# Editing a helical minibinder against a Bacteroidales mobilization protein

The binder covered a largely helical surface of a mobilization protein from Bacteroidales, where aromatic and aliphatic side chains lay between charged ones. The target sequence may represent one domain of the protein.

Target: MQKQHDTQIHNLKEMHRQELDMKEKELSRLARIIDKAFRWFPMFREMLRMEKFCAMLGFSKEMTESLLVKKEALKCSGKIYSDQHRRNFDIKDDILRVENDPDDESRLNLTINRKPIADWFREQWHRLRYGTRVPQQEEKKSRGIKM

Starting binder: MPSLSEFLENLSDKEQVLIIAALLYRIMTRRFLSAEESSDEDSSSSSSSRRRRRAARRSMRLWKRAFGRSVRKVLR

Predicted structure:
């Protein structure tokens, strides 16, 4: 009876291996189909790109849905993360919008107070450098003046 | 019987476009309609609710228009 059990085990292992191979092939086909969908439908790719971007900024799923799908203007406060500057920036009662690019309907732009977010980050970064670069003389003047 | 993905890959590119387009259209239309319903539930201000509903409808129409152009372009 040992040979019958060994044959049964072999057959079960072979069935499992074939099932795994079929699943791997299925996943590969699905990946290729999704890649075609992205190439053929850039507005679909852009919506996913914007969803990922919002998540990176620290937005909740609800905020992202409101901005991206509902196209609501959201007034909010908190911290948002800039990957370019590798730091958080504060927003305070600022208005967020996701809008279609006027020159390319398949593109989406996130704005803060109607300013493109890249420009908003650049402006905030400049303000930080100015504040960080408050002259040593002003710091010394502050100490001397405040005395 | 072949899986859906195997069936799709054995079709021509034009046939795949039609099926993928139908799936994406259904998914996104459902998402936009759900968002419109959520906007309708706000009764705090009729002016604000109307503005949000119009924005949601416009967003869906713009997406559908761009989507239709892509379908036609690929099927050329």
């Amino acid at each position: 009876m040992q040979k019958q059990h060994d044959t049964q085990i072999h057959n079960l292992k072979e069935m499992h291996r074939q099932e795994l191979d079929m699943k791997e092939k299925e996943l590969s086909r699905l990946a290729r189909i999704i890649d075609k969908a992205f190439r053929w439908f850039p507005m679909f790719r852009e919506m996913l790109r914007m969803e990922k971007f919002c998540a990176m900024l620290g937005f909740s799923k609800e905020m992202t849905e409101s901005l991206l799908v509902k196209k609501e203007a959201l007034k909010c406060s908190g911290k948002i993360y800039s990957d370019q500057h590798r730091r958080n920036f504060d927003i305070k009662d600022d208005i967020l919008r996701v809008e279609n690019d006027p020159d390319d309907e398949s593109r989406l732009n996130l704005t803060i107070n109607r300013k493109p977010i890249a420009d908003w980050f650049r402006e905030q970064w400049h303000r930080l450098r100015y504040g960080t670069r408050v002259p040593q003389q002003e710091e010394k003047k502050s100490r001397g003046i405040k005395m | 019987m072949p899986s859906l993905s195997e069936f799709l890959e054995n079709l021509s590119d034009k046939e795949q476009v039609l099926i993928i387009a139908a799936l994406l259209y259904r998914i996104m239309t459902r998402r936009f309609l759900s968002a419109e319903e959520s906007s309708d539930e706000d009764s705090s201000s009729s002016s604000s609710s109307r503005r949000r509903r119009r924005a949601a409808r416009r967003s869906m129409r713009l997406w559908k228009r761009a989507f239709g152009r892509s379908v036609r372009k690929v099927l050329r």

All structures and binding effects were computed, and none was measured. Each variant carried edits to the three-helix binder and was compared with the template, the best design up to that point.

## 1. Positions 6, 38 and 62

The variant combining glutamate 6 to arginine, serine 38 to aspartate and leucine 62 to tyrosine showed greatly reduced predicted binding. In the template, Glu6 lay against target Arg29, Ser38 hydrogen-bonded to target Lys70, and Leu62 grazed target Asn100 and Glu105. The variant could not be placed reliably. Repulsion between the new arginine and Arg29 was plausible, but no edit was isolated.

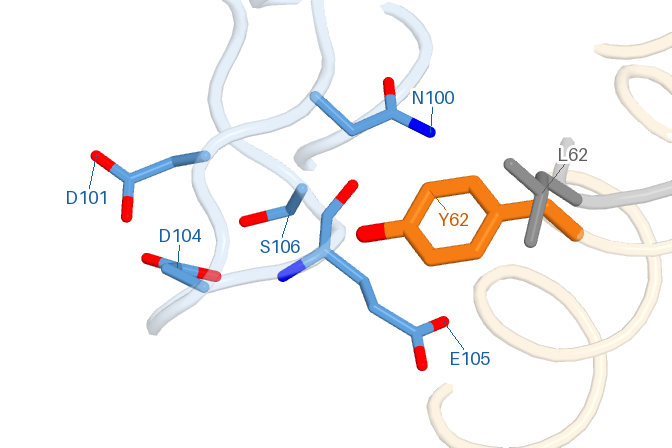
Leucine 62 to tyrosine, overlaid on the template pose near target Asn100 and Glu105, with the old side chain gray, the new one orange and target residues blue. In every panel, a dashed line is a polar contact in that particular model; some don't hold up in repeat predictions, and the text doesn't count them.

## 2. Position 24

For leucine 24 to glutamine, the takeaway was that predicted binding deteriorated sharply. Leu24, in the second helix, had packed against target Phe41 and Phe44, whereas the variant had no dependable pose. A polar amide was probably a poor partner for these rings.

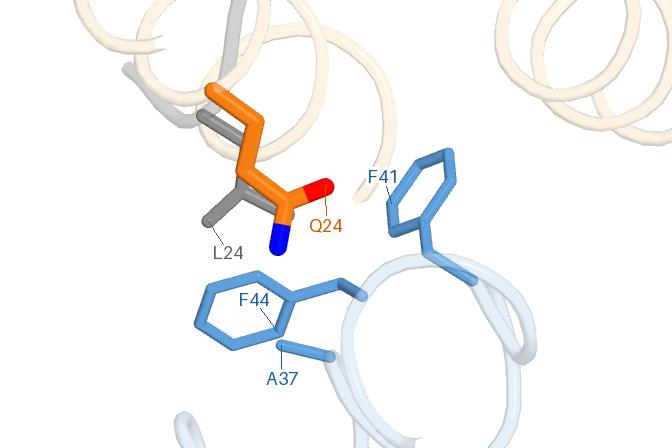
Leucine 24 to glutamine, overlaid on the template pose near target Phe41 and Phe44.

## 3. Positions 5, 9 and 38

Carrying serine 5 to leucine, glutamate 9 to aspartate and serine 38 to glutamate, the binder was essentially unchanged in predicted binding. Leu5 traded hydrogen bonds to target Glu26 and Arg29 for packing, and still touched target Leu30. Asp9 formed a salt bridge with Arg29 instead of target Arg32 and lost contact with target Ile33. Glu38 replaced a hydrogen bond to target Lys70 with a salt bridge. Gains and losses may have cancelled, and the starting design remained the template.

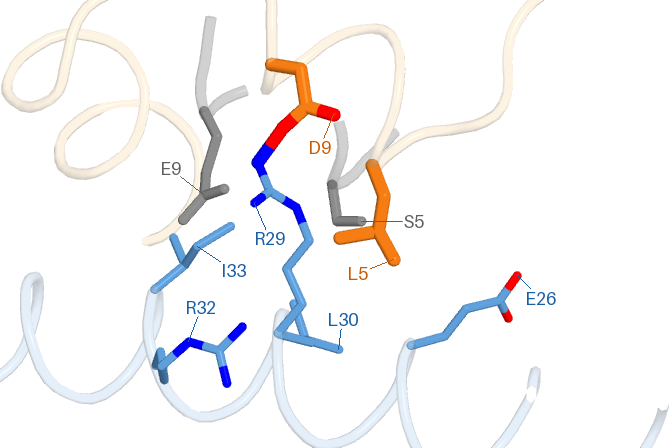
Serine 5 to leucine and glutamate 9 to aspartate, with target Glu26, Arg29, Leu30, Arg32 and Ile33.

## 4. Position 56

Relative to the template, alanine 56 to isoleucine made the predicted interaction stronger. Ala56, in the third helix, had scarcely reached target Lys70, whereas isoleucine packed against both Lys70 and Lys71, presumably using their hydrocarbon stems. Binder Ala55 and Ala66 also gained contacts, with target Lys71 and Met43 respectively. This variant became the template.

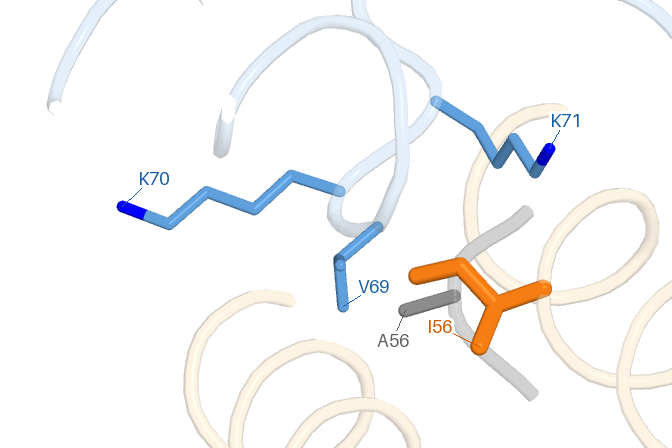
Alanine 56 to isoleucine, with target Val69, Lys70 and Lys71.

## 5. Position 55

Where alanine 55 was changed to proline, predicted affinity fell steeply. Ala55 had rested against target Lys71, and the variant yielded no trustworthy complex. Proline lacks a backbone amide hydrogen and probably disrupted the third helix.

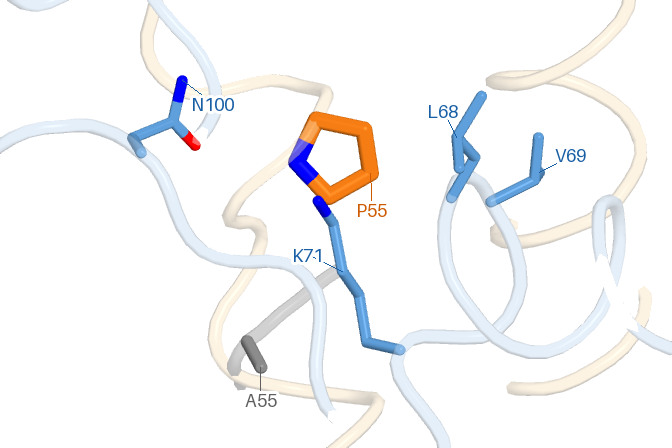
Alanine 55 to proline, overlaid on the template pose near target Val69 and Lys71.

## 6. Positions 27, 66 and 70

The variant with isoleucine 27 to alanine, alanine 66 to methionine and serine 70 to glycine showed improved predicted binding. Met66 kept alanine's contact with target Met43 and extended to target Glu105 and Ser106. Gly70 only brushed target Trp40 and Phe41, giving up serine's hydrogen bond to the Trp40 backbone and its packing on Phe41. Position 27 made no consistent target contact before or after. Methionine's reach offered one explanation, but credit could not be divided. All three edits entered the template.

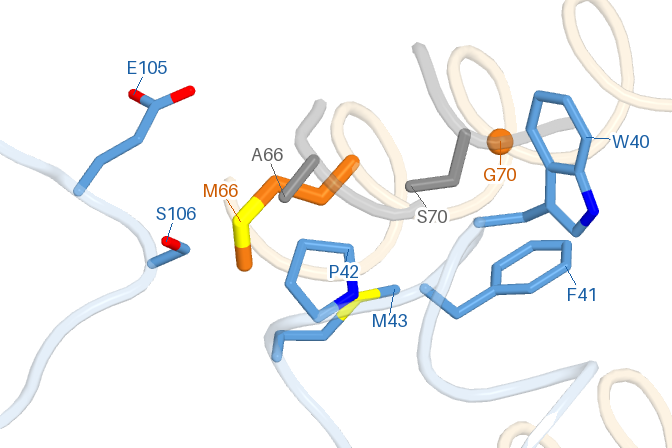
Alanine 66 to methionine and serine 70 to glycine, with target Trp40, Phe41, Met43, Glu105 and Ser106.

## 7. Position 24

With leucine 24 to tyrosine, modelled binding deteriorated severely. Tyrosine retained the contact with target Phe44 and added Leu48, but the binder shifted, and its Ser5, Ile20 and Lys73 lost contact with target Leu30, Ile34 and Trp40, respectively. Together with the glutamine result, this suggested a site suited to a nonpolar side chain of moderate size.

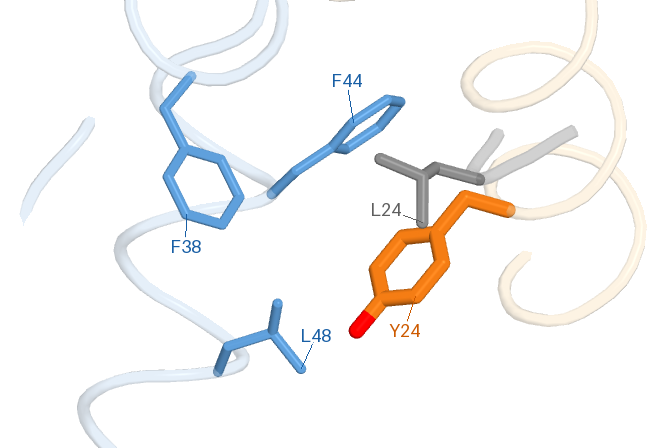
Leucine 24 to tyrosine, with target Phe38, Phe44 and Leu48.

## 8. Positions 9, 56 and 70

Carrying glutamate 9 to tryptophan, isoleucine 56 to lysine and glycine 70 to alanine, the binder was heavily impaired in predicted binding. The template had a salt bridge from Glu9 to target Arg29, packing from Ile56 to target Lys70, and Gly70 skimming target Trp40 and Phe41. No credible pose emerged for the variant. Losing the salt bridge or placing a positive charge beside Lys70 could each have contributed.

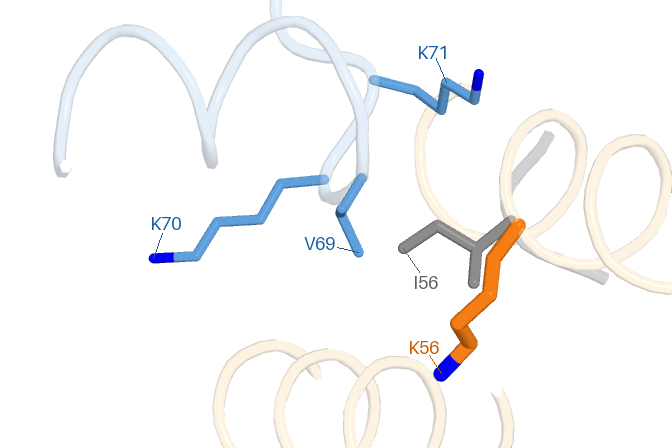
Isoleucine 56 to lysine, overlaid on the template pose near target Lys70 and Lys71.

## 9. Positions 25, 59 and 67

Together, tyrosine 25 to arginine, serine 59 to proline and phenylalanine 67 to asparagine made the predicted interaction far weaker. Tyr25 and Ser59 had only lightly touched target Phe44 and Lys71, while Phe67 packed against target Phe41. The variant's placement was uncertain. A proline within a helix and the loss of an aromatic contact were both possible causes.

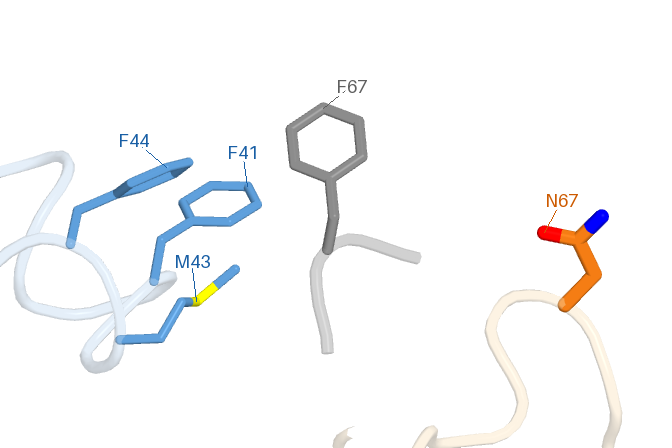
Phenylalanine 67 to asparagine, overlaid on the template pose near target Phe41, Met43 and Phe44.

## 10. Position 13

Where aspartate 13 was changed to serine, predicted affinity was roughly preserved. A hydrogen bond to target Lys36 replaced the salt bridge, suggesting that a neutral polar partner sufficed. The template kept aspartate.

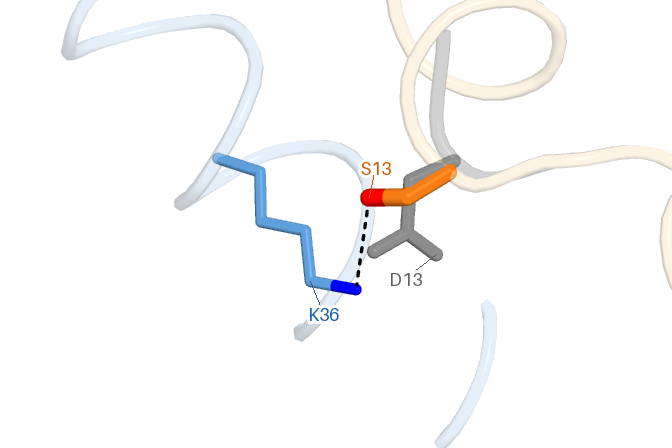
Aspartate 13 to serine, with target Lys36.

## 11. Positions 8, 66 and 70

The variant with leucine 8 to histidine, methionine 66 to isoleucine and glycine 70 to glutamate showed much reduced predicted binding. Leu8 had packed against target Ile33, Met66 had spanned target Met43, Glu105 and Ser106, and Gly70 had sat close to target Trp40 and Phe41. No reliable complex was obtained. Polar groups beside hydrophobic residues, or isoleucine's shorter reach, might have been responsible.

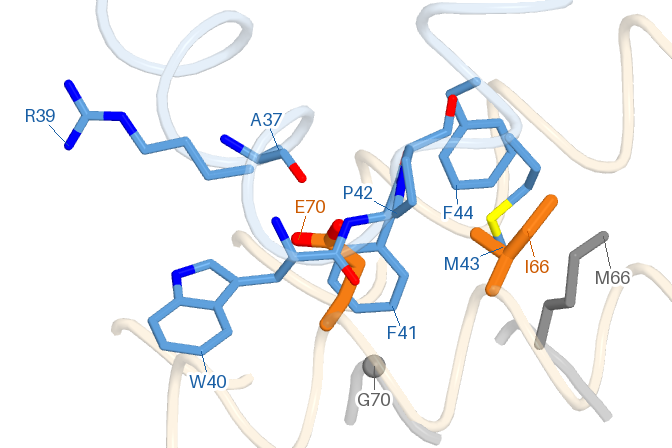
Methionine 66 to isoleucine and glycine 70 to glutamate, overlaid on the template pose near target Trp40, Phe41 and Met43.

## 12. Position 5

For serine 5 to leucine, the takeaway was that predicted binding improved. In this template, Ser5 packed against target Glu26 and Leu30, and leucine added Arg29, probably covering more nonpolar surface. Binder Ile20 gained contact with target Ala37, although binder Leu4, Ala35 and Ala55 lost contacts. The same edit had brought no net gain in variant 3, where its companions or the earlier template may have masked it. This time it was carried forward.

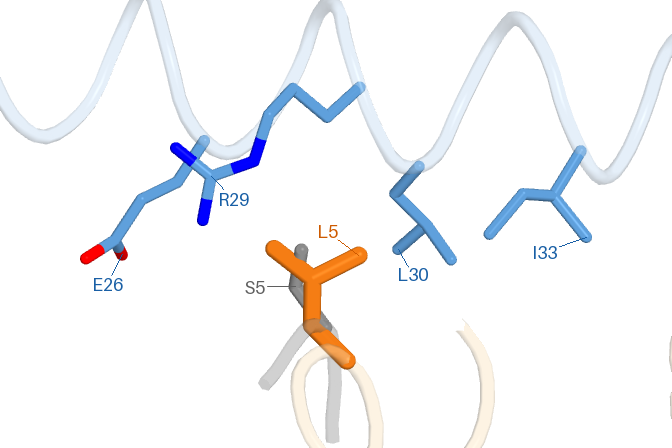
Serine 5 to leucine, with target Glu26, Arg29, Leu30 and Ile33.

## 13. Position 63

Carrying tryptophan 63 to leucine, the binder was greatly impaired in computed binding. Trp63 had covered target Met43, Phe44 and Met47, and the variant had no well-defined pose. Leucine, though hydrophobic, was probably too small to span that patch.

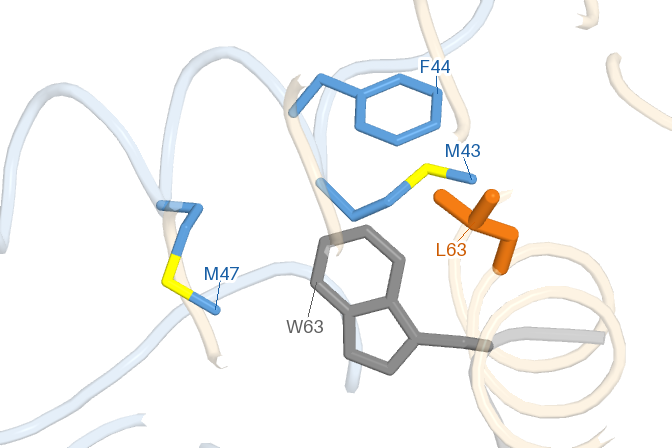
Tryptophan 63 to leucine, overlaid on the template pose near target Met43, Phe44 and Met47.

## 14. Positions 24, 32 and 56

Relative to the template, leucine 24 to aspartate, phenylalanine 32 to asparagine and isoleucine 56 to arginine made the predicted interaction much weaker. The original residues had packed against target Phe44, Val69 and Lys70, respectively, and the variant could not be positioned with confidence. Each edit made a nonpolar side chain polar or charged. The outcome agreed with earlier variants at positions 24 and 56 without identifying one cause.

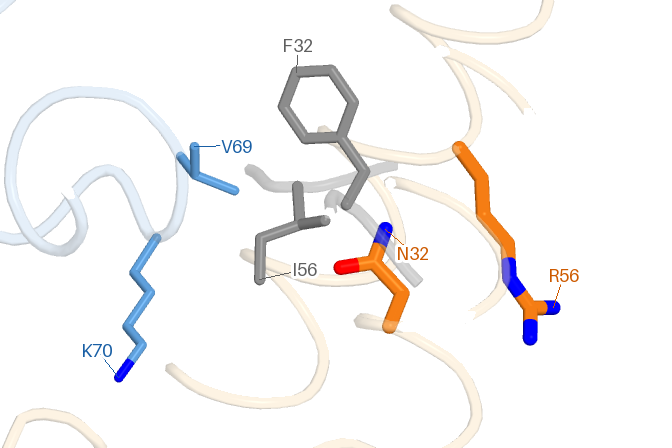
Isoleucine 56 to arginine and phenylalanine 32 to asparagine, overlaid on the template pose near target Val69 and Lys70.

## 15. Position 62

Where leucine 62 was changed to methionine, expected affinity stayed about level. Both side chains packed against target Asn100 and Glu105, consistent with their similar size and character. The template kept leucine.

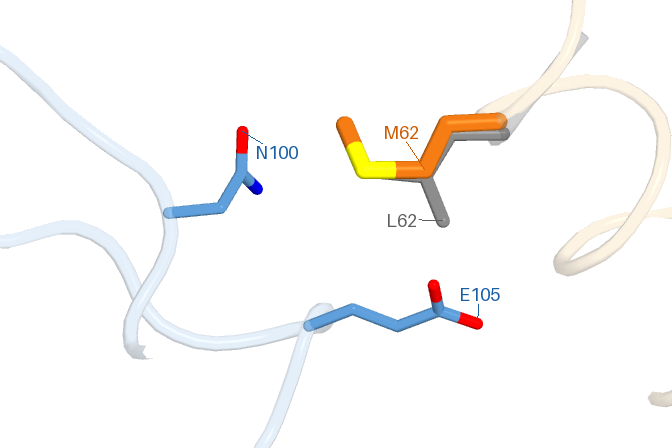
Leucine 62 to methionine, with target Asn100 and Glu105.

## 16. Position 21

The alanine 21 to phenylalanine variant showed drastically reduced predicted binding. Ala21 had packed against target Phe41, and no convincing pose was found with the ring in its place. The site probably lacked room for so large a group.

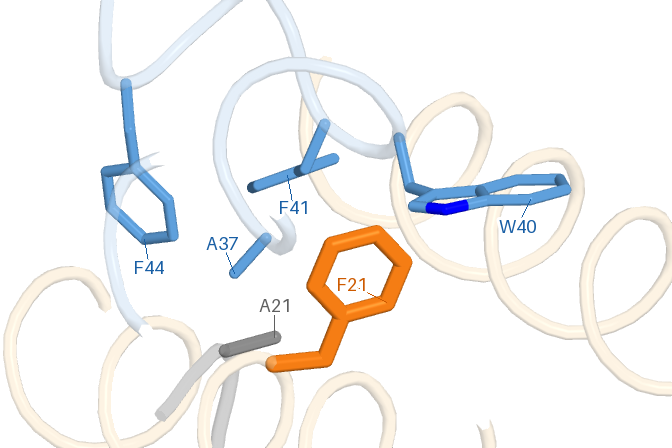
Alanine 21 to phenylalanine, overlaid on the template pose near target Trp40, Phe41 and Phe44.

## Final design

Variant 12 was the best overall, with a confidently modelled interface and far better predicted binding than the start. It carried serine 5 to leucine, isoleucine 27 to alanine, alanine 56 to isoleucine, alanine 66 to methionine and serine 70 to glycine.

Final binder: MPSLLEFLENLSDKEQVLIIAALLYRAMTRRFLSAEESSDEDSSSSSSSRRRRRAIRRSMRLWKRMFGRGVRKVLR

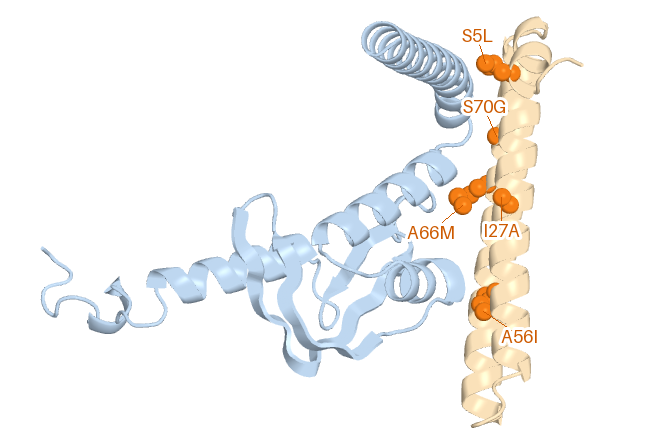
The final complex, with the target pale blue, the binder pale orange and side chains differing from the start as orange spheres.

## What the predictions favored

The predictions favored a closely fitted hydrophobic core over target Trp40, Phe41, Met43, Phe44 and Met47, with a small residue at binder position 21, leucine at 24 and a large aromatic at 63. Binder Val17, Ile20, Met28, Phe32, Phe67, Val71 and Val74 supplied further packing, although none was tested alone.

At the edges, the predictions favored larger aliphatic side chains: binder Leu5 against target Glu26, Arg29 and Leu30, and binder Ile56 against target Lys70. Binder Met66 was supported only in combination. Salt bridges linked binder Glu9 to target Arg29, binder Arg31 to target Glu51 and Glu65, and binder Arg69 to target Glu105. Binder position 13 accepted aspartate or serine, and position 62 leucine or methionine.

The predictions argued against bulk at binder position 21, polar or bulkier residues at 24, a smaller side chain at 63 and proline within the third helix. Less certainly, they disfavored positive charge at position 56, beside the target's lysines.